A tyrosine on a loop is the landmark of this binding site on YfiB, an outer-membrane lipoprotein of Pseudomonas aeruginosa. The site also includes a second tyrosine on a helix, a group of arginines, and a loop bearing two asparagines and a leucine.

The target sequence is: CQTKPPQTGLSAEQIAVLQEQGFELRDEGWEFGMSSKVLFGNNLDRLNPDSRNTLTKIARALLAVDIDKVRLEGHTDNYGDEGYNQKLSERRAESVAAVFREAGMPAANIEVRGLGMSKPVADNKTRAGRSENRRVAIIVPAE

The starting minibinder, 93 residues long, is: SLENKLKKIFKKISPKDAEKVAEAMEEADDPEDLIKRAVKELRKIKSVSKKDIEVIKEMFRKVDDEEEPTNFFGQLAYAGSKNLEKLLETLLQ

In silico complex, binder last:
Amino acid sequence: CQTKPPQTGLSAEQIAVLQEQGFELRDEGWEFGMSSKVLFGNNLDRLNPDSRNTLTKIARALLAVDIDKVRLEGHTDNYGDEGYNQKLSERRAESVAAVFREAGMPAANIEVRGLGMSKPVADNKTRAGRSENRRVAIIVPAE
Amino acid sequence: SLENKLKKIFKKISPKDAEKVAEAMEEADDPEDLIKRAVKELRKIKSVSKKDIEVIKEMFRKVDDEEEPTNFFGQLAYAGSKNLEKLLETLLQ
């Protein structure tokens, strides 16, 4: 019995758009991360105008190829209170979700998760690593 | 040291007052405006002297561009002084 390549629920056109937008395939689907500093500057959860524009363009590009389901995950570095970090990360992901809804993505298809400091992608012992961990990830499920 | 002075100051700030500072900072348009708004609210706090304000201004001058001073006050509002030492260490790296 030959081993077939894994199948996804996404068309070749959808995958091409994801790749063009900078999404990379990970365990849970196609993922694109944006730093919290770029998104919010010094604000807790208010998006700056440039980031709103970028997010709108991403959402519209996805919708144009019938990708209308995403998961938005907020992440922090490991400093501070874990419970607060979870709440902040959820608020940040919700701010991104609002832009996707305004762009036309159905609210029922947008999942928001505040993961706080539970899933680092870089070394929290370094300044650069903490900056990488402070992010919102946009995930398009591969199934 | 600056960190020790800041610890003494921020222990005197109630979570409610820290929340007001964070809320004011969220209104800011740029880093200079951020500091101005924070200082304006800090001056309203009875336990914060003019000398304390100058120490806090020095804190802001040392904060790296990649750090989140608004989040510091949000953390302080949420948990009080529980994690203050670690919060200041992170902010002033």
């Amino acid at each position: 019995c030959q081993t077939k390549p894994p199948q996804t629920g996404l068309s070749a056109e959808q995958i091409a758009v994801l790749q063009e937008q900078g999404f990379e395939l990970r365990d849970e689907g196609w993922e694109f991360g944006m730093s919290s500093k770029v998104l919010f500057g010094n604000n807790l959860d208010r998006l700056n105008p440039d980031s709103r524009n970028t997010l709108t363009k991403i959402a519209r590009a996805l919708l144009a190829v019938d990708i209308d389901k995403v998961r938005l995950e907020g992440h922090t570095d490991n400093y501070g209170d874990e419970g607060y970090n979870q709440k902040l990360s959820e608020r940040r992901a919700e701010s991104v979700a609002a832009v996707f809804r305004e762009a036309g993505m159905p609210a029922a298809n947008i999942e928001v998760r505040g993961l706080g400091m539970s899933k680092p992608v870089a070394d929290n012992k370094t300044r650069a690593g903490r900056s990488e961990n402070r992010r919102v990830a946009i995930i398009v499920p591969a199934e | 040291s600056l960190e020790n002075k800041l610890k003494k100051i921020f222990k005197k700030i109630s979570p409610k007052d820290a929340e007001k500072v964070a809320e004011a900072m969220e209104e800011a348009d740029d880093p200079e405006d951020l500091i101005k708004r924070a200082v304006k609210e800090l001056r309203k706090i009875k336990s914060v002297s003019k000398k304390d304000i100058e120490v806090i201004k020095e804190m802001f001058r040392k904060v790296d561009d990649e750090e989140e001073p608004t989040n510091f006050f949000g953390q302080l509002a949420y948990a009080g002084s529980k994690n203050l030492e670690k919060l200041l260490e992170t902010l002033l790296q």

Every structure and every effect on binding described here is predicted by computation, not measured. Each mutant is made from, and compared with, the best design so far, called the template.

Does T70H/T90M leave the binder's affinity intact? Not quite: predicted affinity drops slightly, and the template stays. On binder helix 5, His70 keeps the threonine's contacts with target Asn42 and Leu44 and adds a hydrogen bond to the Asn43 backbone. On helix 6, Met90 rests against target Tyr79 as the threonine did. Binder Gln93 loses its hydrogen bond to target Arg130, which may offset the gains.

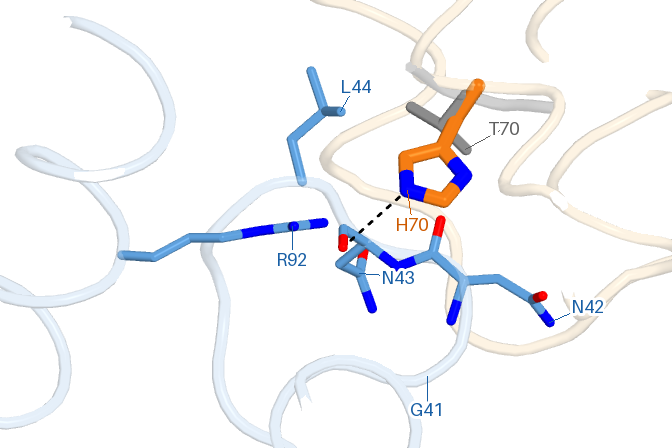
T70H beside target Asn42, Asn43 and Leu44, with the old side chain gray, the new one orange and target residues blue. Here and below, any dashes link polar atoms that lie close in one sampled model; the description keeps to bonds found in a majority of the models.

Before E26Q goes on an order sheet, does it hurt binding? No, it is predicted to be essentially neutral, and it is not kept. Glu26, on binder helix 2, lies against target Leu44, near the like charge of Asp45. Glutamine removes that repulsion and hydrogen-bonds to the Leu44 backbone. However, the pose shifts and binder Glu66 loses its bonds to target Ser131 and Arg134, so the effects may cancel.

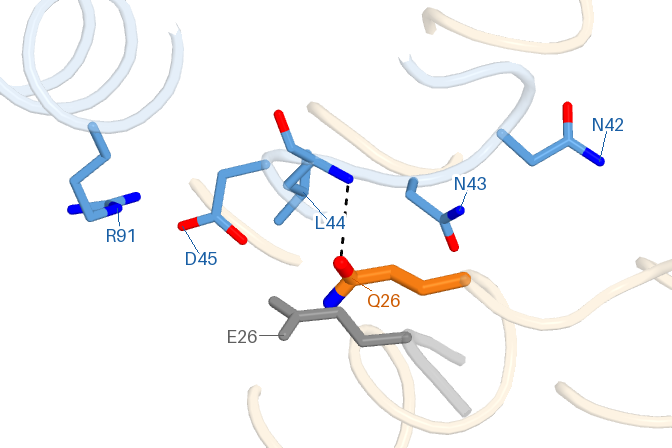
E26Q with target Asn43, Leu44 and Asp45.

How would binding shift if the binder took on L34K/Q93S? It would probably not shift, according to the prediction, and the template stands. Lys34, on binder helix 3, keeps the contact with target Asn42 and bonds to Asn43, but brings positive charge near Arg46. At the binder's tail, Ser93 gives up the glutamine's hydrogen bonds to target Arg127 and Arg130.

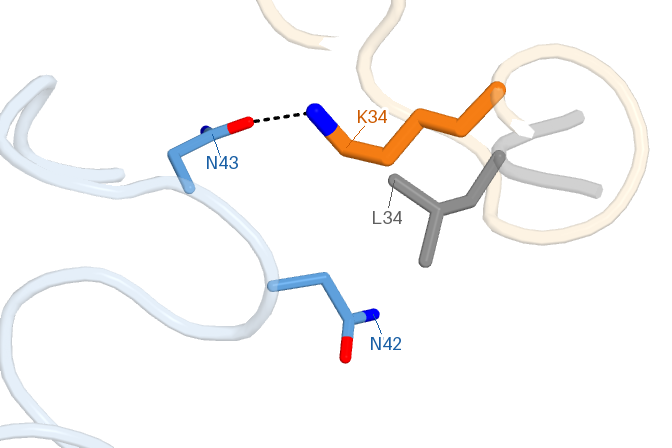
L34K with target Asn42 and Asn43.

Does the E66Q/Y78V mutant enhance binding? No, it greatly reduces predicted binding and is discarded. In the template, the binder's loop residue Glu66 bonds to target Ser131 and Arg134, while Tyr78 on helix 5 lies against target Asp81 and Tyr84. Valine would offer much less surface than the ring, but the mutant cannot be placed reliably on the target, and either substitution could be responsible.

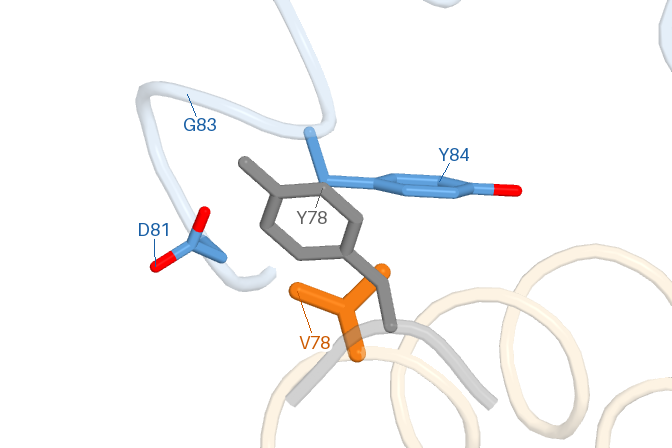
Y78V with target Asp81, Gly83 and Tyr84.

Does E26Q/T70I give the target a stronger partner than the template? Yes, a stronger one is predicted, and it becomes the template. Binder Ile70 trades a hydrogen bond to the target Asn42 backbone for packing against that residue, and still touches Leu44. Binder Gln26 spreads along target Asn42, Asn43 and Leu44. Since E26Q alone is neutral, the gain seems to need isoleucine, whose nonpolar branch suits a neighboring leucine.

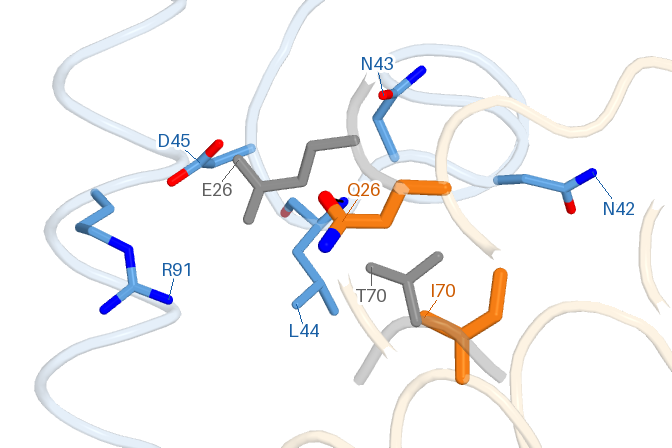
E26Q/T70I with target Asn42, Asn43, Leu44 and Asp45.

Would the A28Q/Y78T mutant bind less well than the template? Yes, it is predicted to bind far less well, and is dropped. Binder loop position 28 bonds to target Asn42 through its backbone with either side chain. Binder Thr78 still reaches target Tyr84 but loses Asp81. Both mutants that shrink Tyr78 fare very poorly, suggesting that its ring matters, although each carries a second substitution.

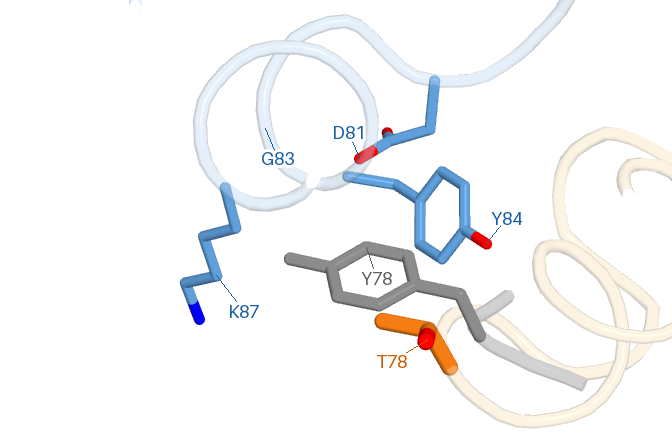
Y78T with target Asp81, Tyr84 and Lys87.

Is affinity intact after Q26Y/V63H? No, computed affinity drops, so the template remains. Binder Tyr26 covers the same target loop as glutamine but loses the hydrogen bond to the Leu44 backbone. On binder helix 4, Val63 only grazes target Arg127, and histidine makes no lasting contact. These changes do not single out a cause.

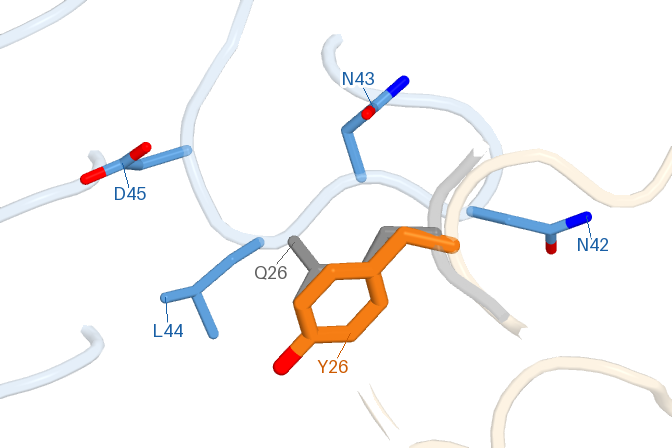
Q26Y with target Asn42, Asn43 and Leu44.

Before anyone orders L34N/N83K, does it hurt binding? Yes, modelled binding suffers, and the pair is set aside. Binder position 34 only brushes target Asn42, before and after. Lys83, on binder helix 6, gains a salt bridge to target Asp81, but the pose shifts and binder Gln26 exchanges its contacts with target Asn42 and Asn43 for bonds to Asp45 and Arg46. A new salt bridge does not guarantee a better interface overall.

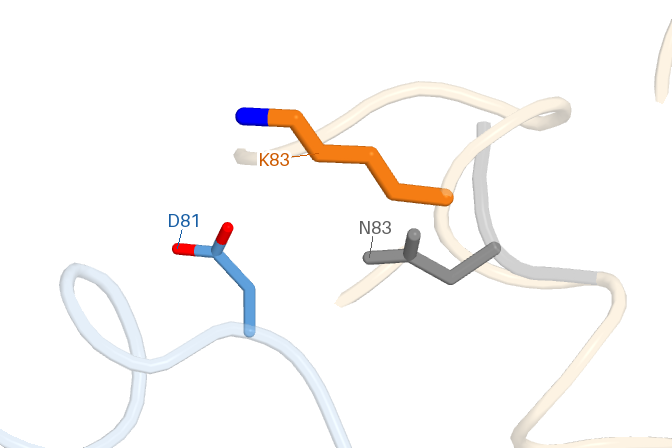
N83K with target Asp81.

Which way would binding move with Q26I/I70S? It is expected to weaken, and the template is unchanged. Of the target loop, binder Ile26 touches only Leu44, and its side chain cannot hydrogen-bond. Binder Ser70 recovers the bond that threonine made to the target Asn42 backbone but gives up packing on that residue. Thinner coverage of the loop is a plausible cause, though the two substitutions cannot be separated.

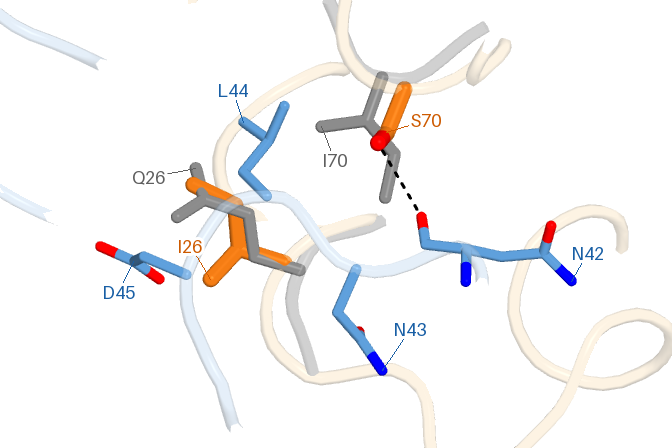
Q26I/I70S with target Asn42, Asn43 and Leu44, the old binder laid onto the new pose.

Does N71I/A79S enhance binding to the target? Yes, it enhances predicted binding, and both substitutions on helix 5 are carried forward. Binder Asn71 touches target Tyr79, whereas Ile71 reaches Arg134 as well. A nonpolar branch may fit well between an aromatic ring and the hydrocarbon stem of an arginine. Binder position 79 has no stable target contact as either residue, but an indirect contribution remains possible.

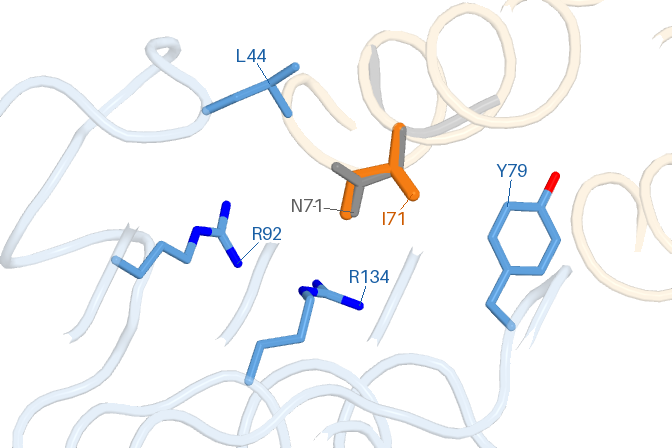
N71I with target Leu44, Tyr79 and Arg134.

Could G74W/Q75Y give the target a stronger partner? No, a weaker one is predicted, and the template holds. On binder helix 5, Gly74 scarcely meets target Tyr84, while Trp74 reaches target Leu44, which binder Gln26 releases. Binder Gln75 hydrogen-bonds to target Asn85 and the backbones of Tyr79 and Asp81. Tyrosine keeps much of this network but loses the Asp81 bond, perhaps because a ring with one hydroxyl cannot match the geometry of an amide.

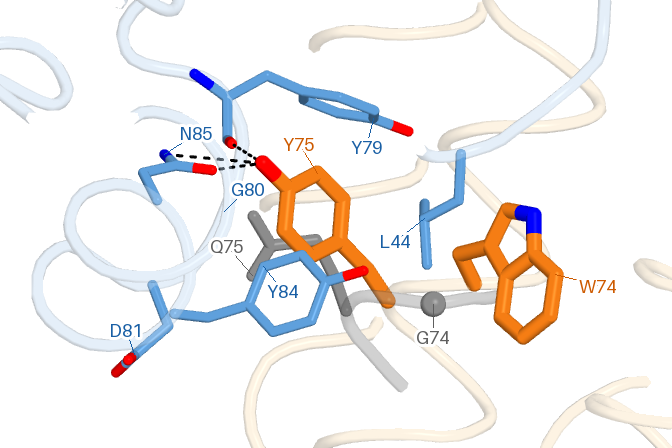
G74W/Q75Y with target Leu44, Tyr79, Asp81, Tyr84 and Asn85.

Would K50D/E89K bind less well than the template? No, it is expected to bind about as well, and is not adopted. Binder positions 50, on helix 4, and 89, on helix 6, have no persistent target contact before or after, which probably explains why reversing their charges matters little.

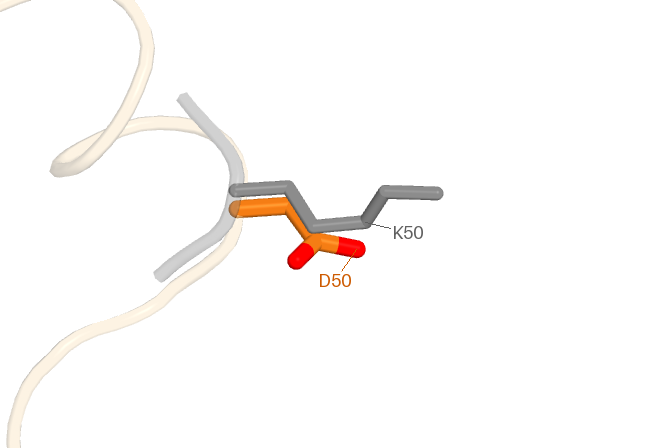
K50D, with no target residue near enough to be drawn.

Does K7I/L87M leave affinity where it is? No, predicted affinity increases, and this mutant becomes the template. Position 7, on binder helix 1, makes no sustained target contact as either residue. On helix 6, Met87 keeps the leucine's backbone hydrogen bond and packing with target Tyr79 and extends to Gly80. Its flexible, unbranched chain may follow this loop more closely, though the pair alone cannot establish that.

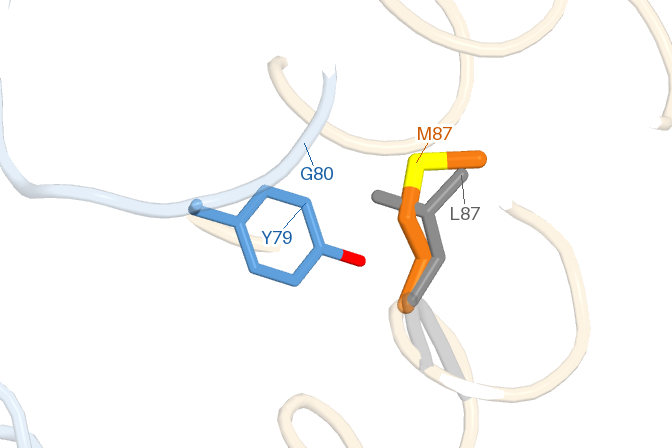
L87M with target Tyr79 and Gly80.

If G74W alone goes on the order sheet, does binding suffer? No, it is predicted to help, and it joins the template. Binder Trp74 again covers target Leu44 as binder Gln26 lets go, placing a broad nonpolar surface where glycine has no side chain. This points to Q75Y as the likely liability in the earlier pair, although the template has changed in between.

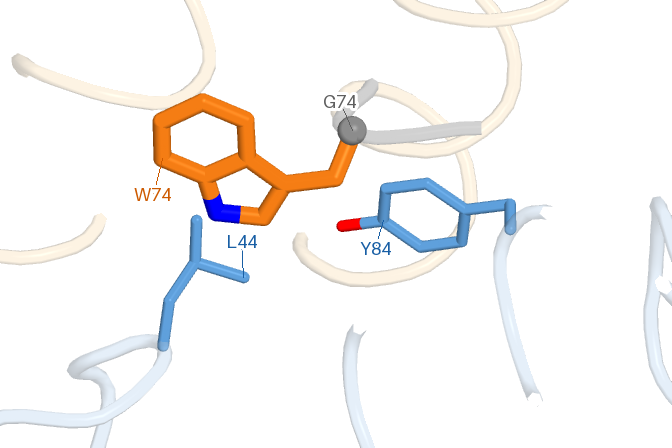
G74W with target Leu44 and Tyr84.

How would binding respond to W74K/M87L? It would likely weaken, by the prediction, so neither substitution is kept. Binder Lys74 still lies against target Leu44, while binder Leu87 retains target Tyr79 but loses Gly80. Binder Phe72 also slips off target Tyr79, leaving that loop less well covered.

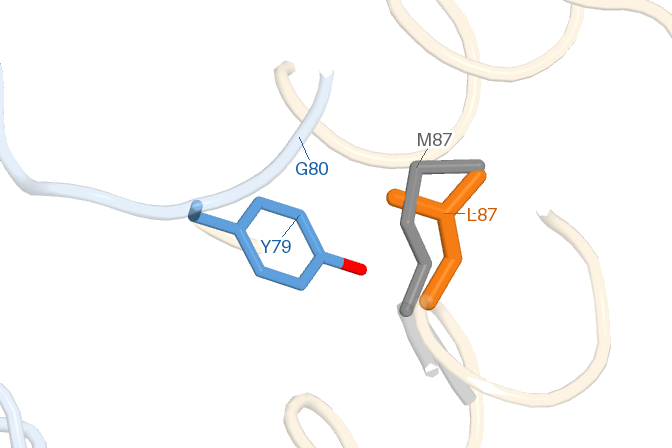
M87L with target Tyr79 and Gly80.

Does W74K by itself enhance binding? No, computed binding is essentially unaltered, and tryptophan stays. Binder Lys74 meets target Leu44, presumably through its hydrocarbon stem, so reach seems to count for more than aromaticity here. The result also implicates M87L in the preceding loss, supporting methionine at binder position 87.

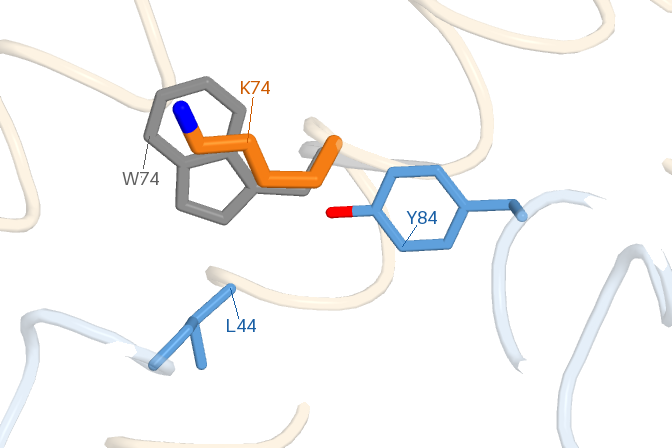
W74K with target Leu44 and Tyr84.

Would E68Q/Q75M offer the target a stronger partner than the template? No, a far weaker one is predicted, and it is rejected. Glu68, on binder helix 5, forms salt bridges with target Arg127, Arg130 and Arg134, despite lying near Asp77. Glutamine lacks the charge for these, and methionine cannot reproduce the side-chain hydrogen bonds of binder Gln75. No dependable pose emerges, so the loss cannot be divided between them.

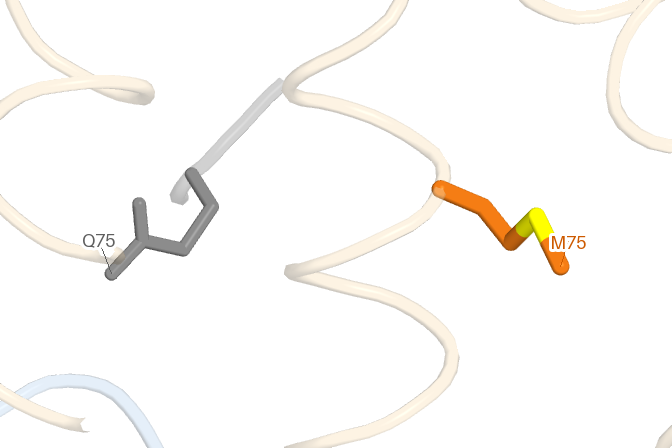
Q75M, with the old binder laid onto the new pose and no target residue near enough to be drawn.

The best design overall carries K7I/E26Q/T70I/N71I/G74W/A79S/L87M. It has a confidently modelled interface and is predicted to bind far better than the starting design.

Its sequence is: SLENKLIKIFKKISPKDAEKVAEAMQEADDPEDLIKRAVKELRKIKSVSKKDIEVIKEMFRKVDDEEEPIIFFWQLAYSGSKNLEKMLETLLQ

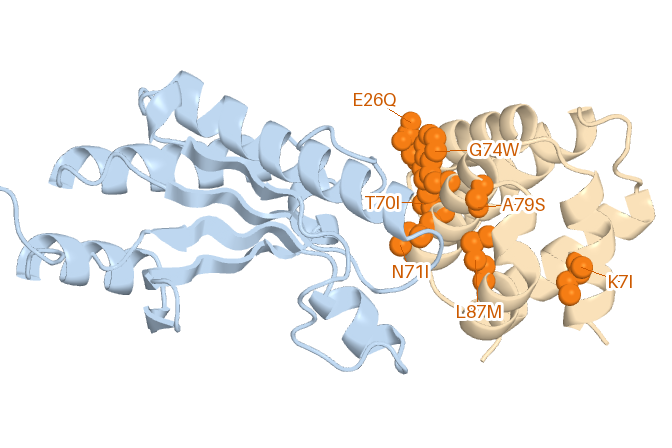
The final complex, with the target pale blue, the binder pale orange and side chains that differ from the start as orange spheres.

The predictions favor a binder whose helix 5 carries most of the interface, supported by helix 6. Nonpolar packing suits the target's loops: isoleucine at binder position 70 against target Asn42, isoleucine at 71 against target Tyr79 and Arg134, and methionine at 87 over target Tyr79 and Gly80. Binder position 74 does best with a side chain long enough to reach target Leu44, whether tryptophan or lysine.

The favored designs also keep binder Glu68 among the target's arginines, the amide of Gln75 bonded to target Asn85 and the nearby backbone, and the ring of Tyr78 against target Asp81 and Tyr84. The evidence for these three, as for Ile71, comes from paired substitutions. The predictions argue against shrinking binder Tyr78, replacing Gln75 or neutralizing Glu68 along with it, and they show no reward for charge swaps away from the interface or for extra polar contacts that come at the expense of packing.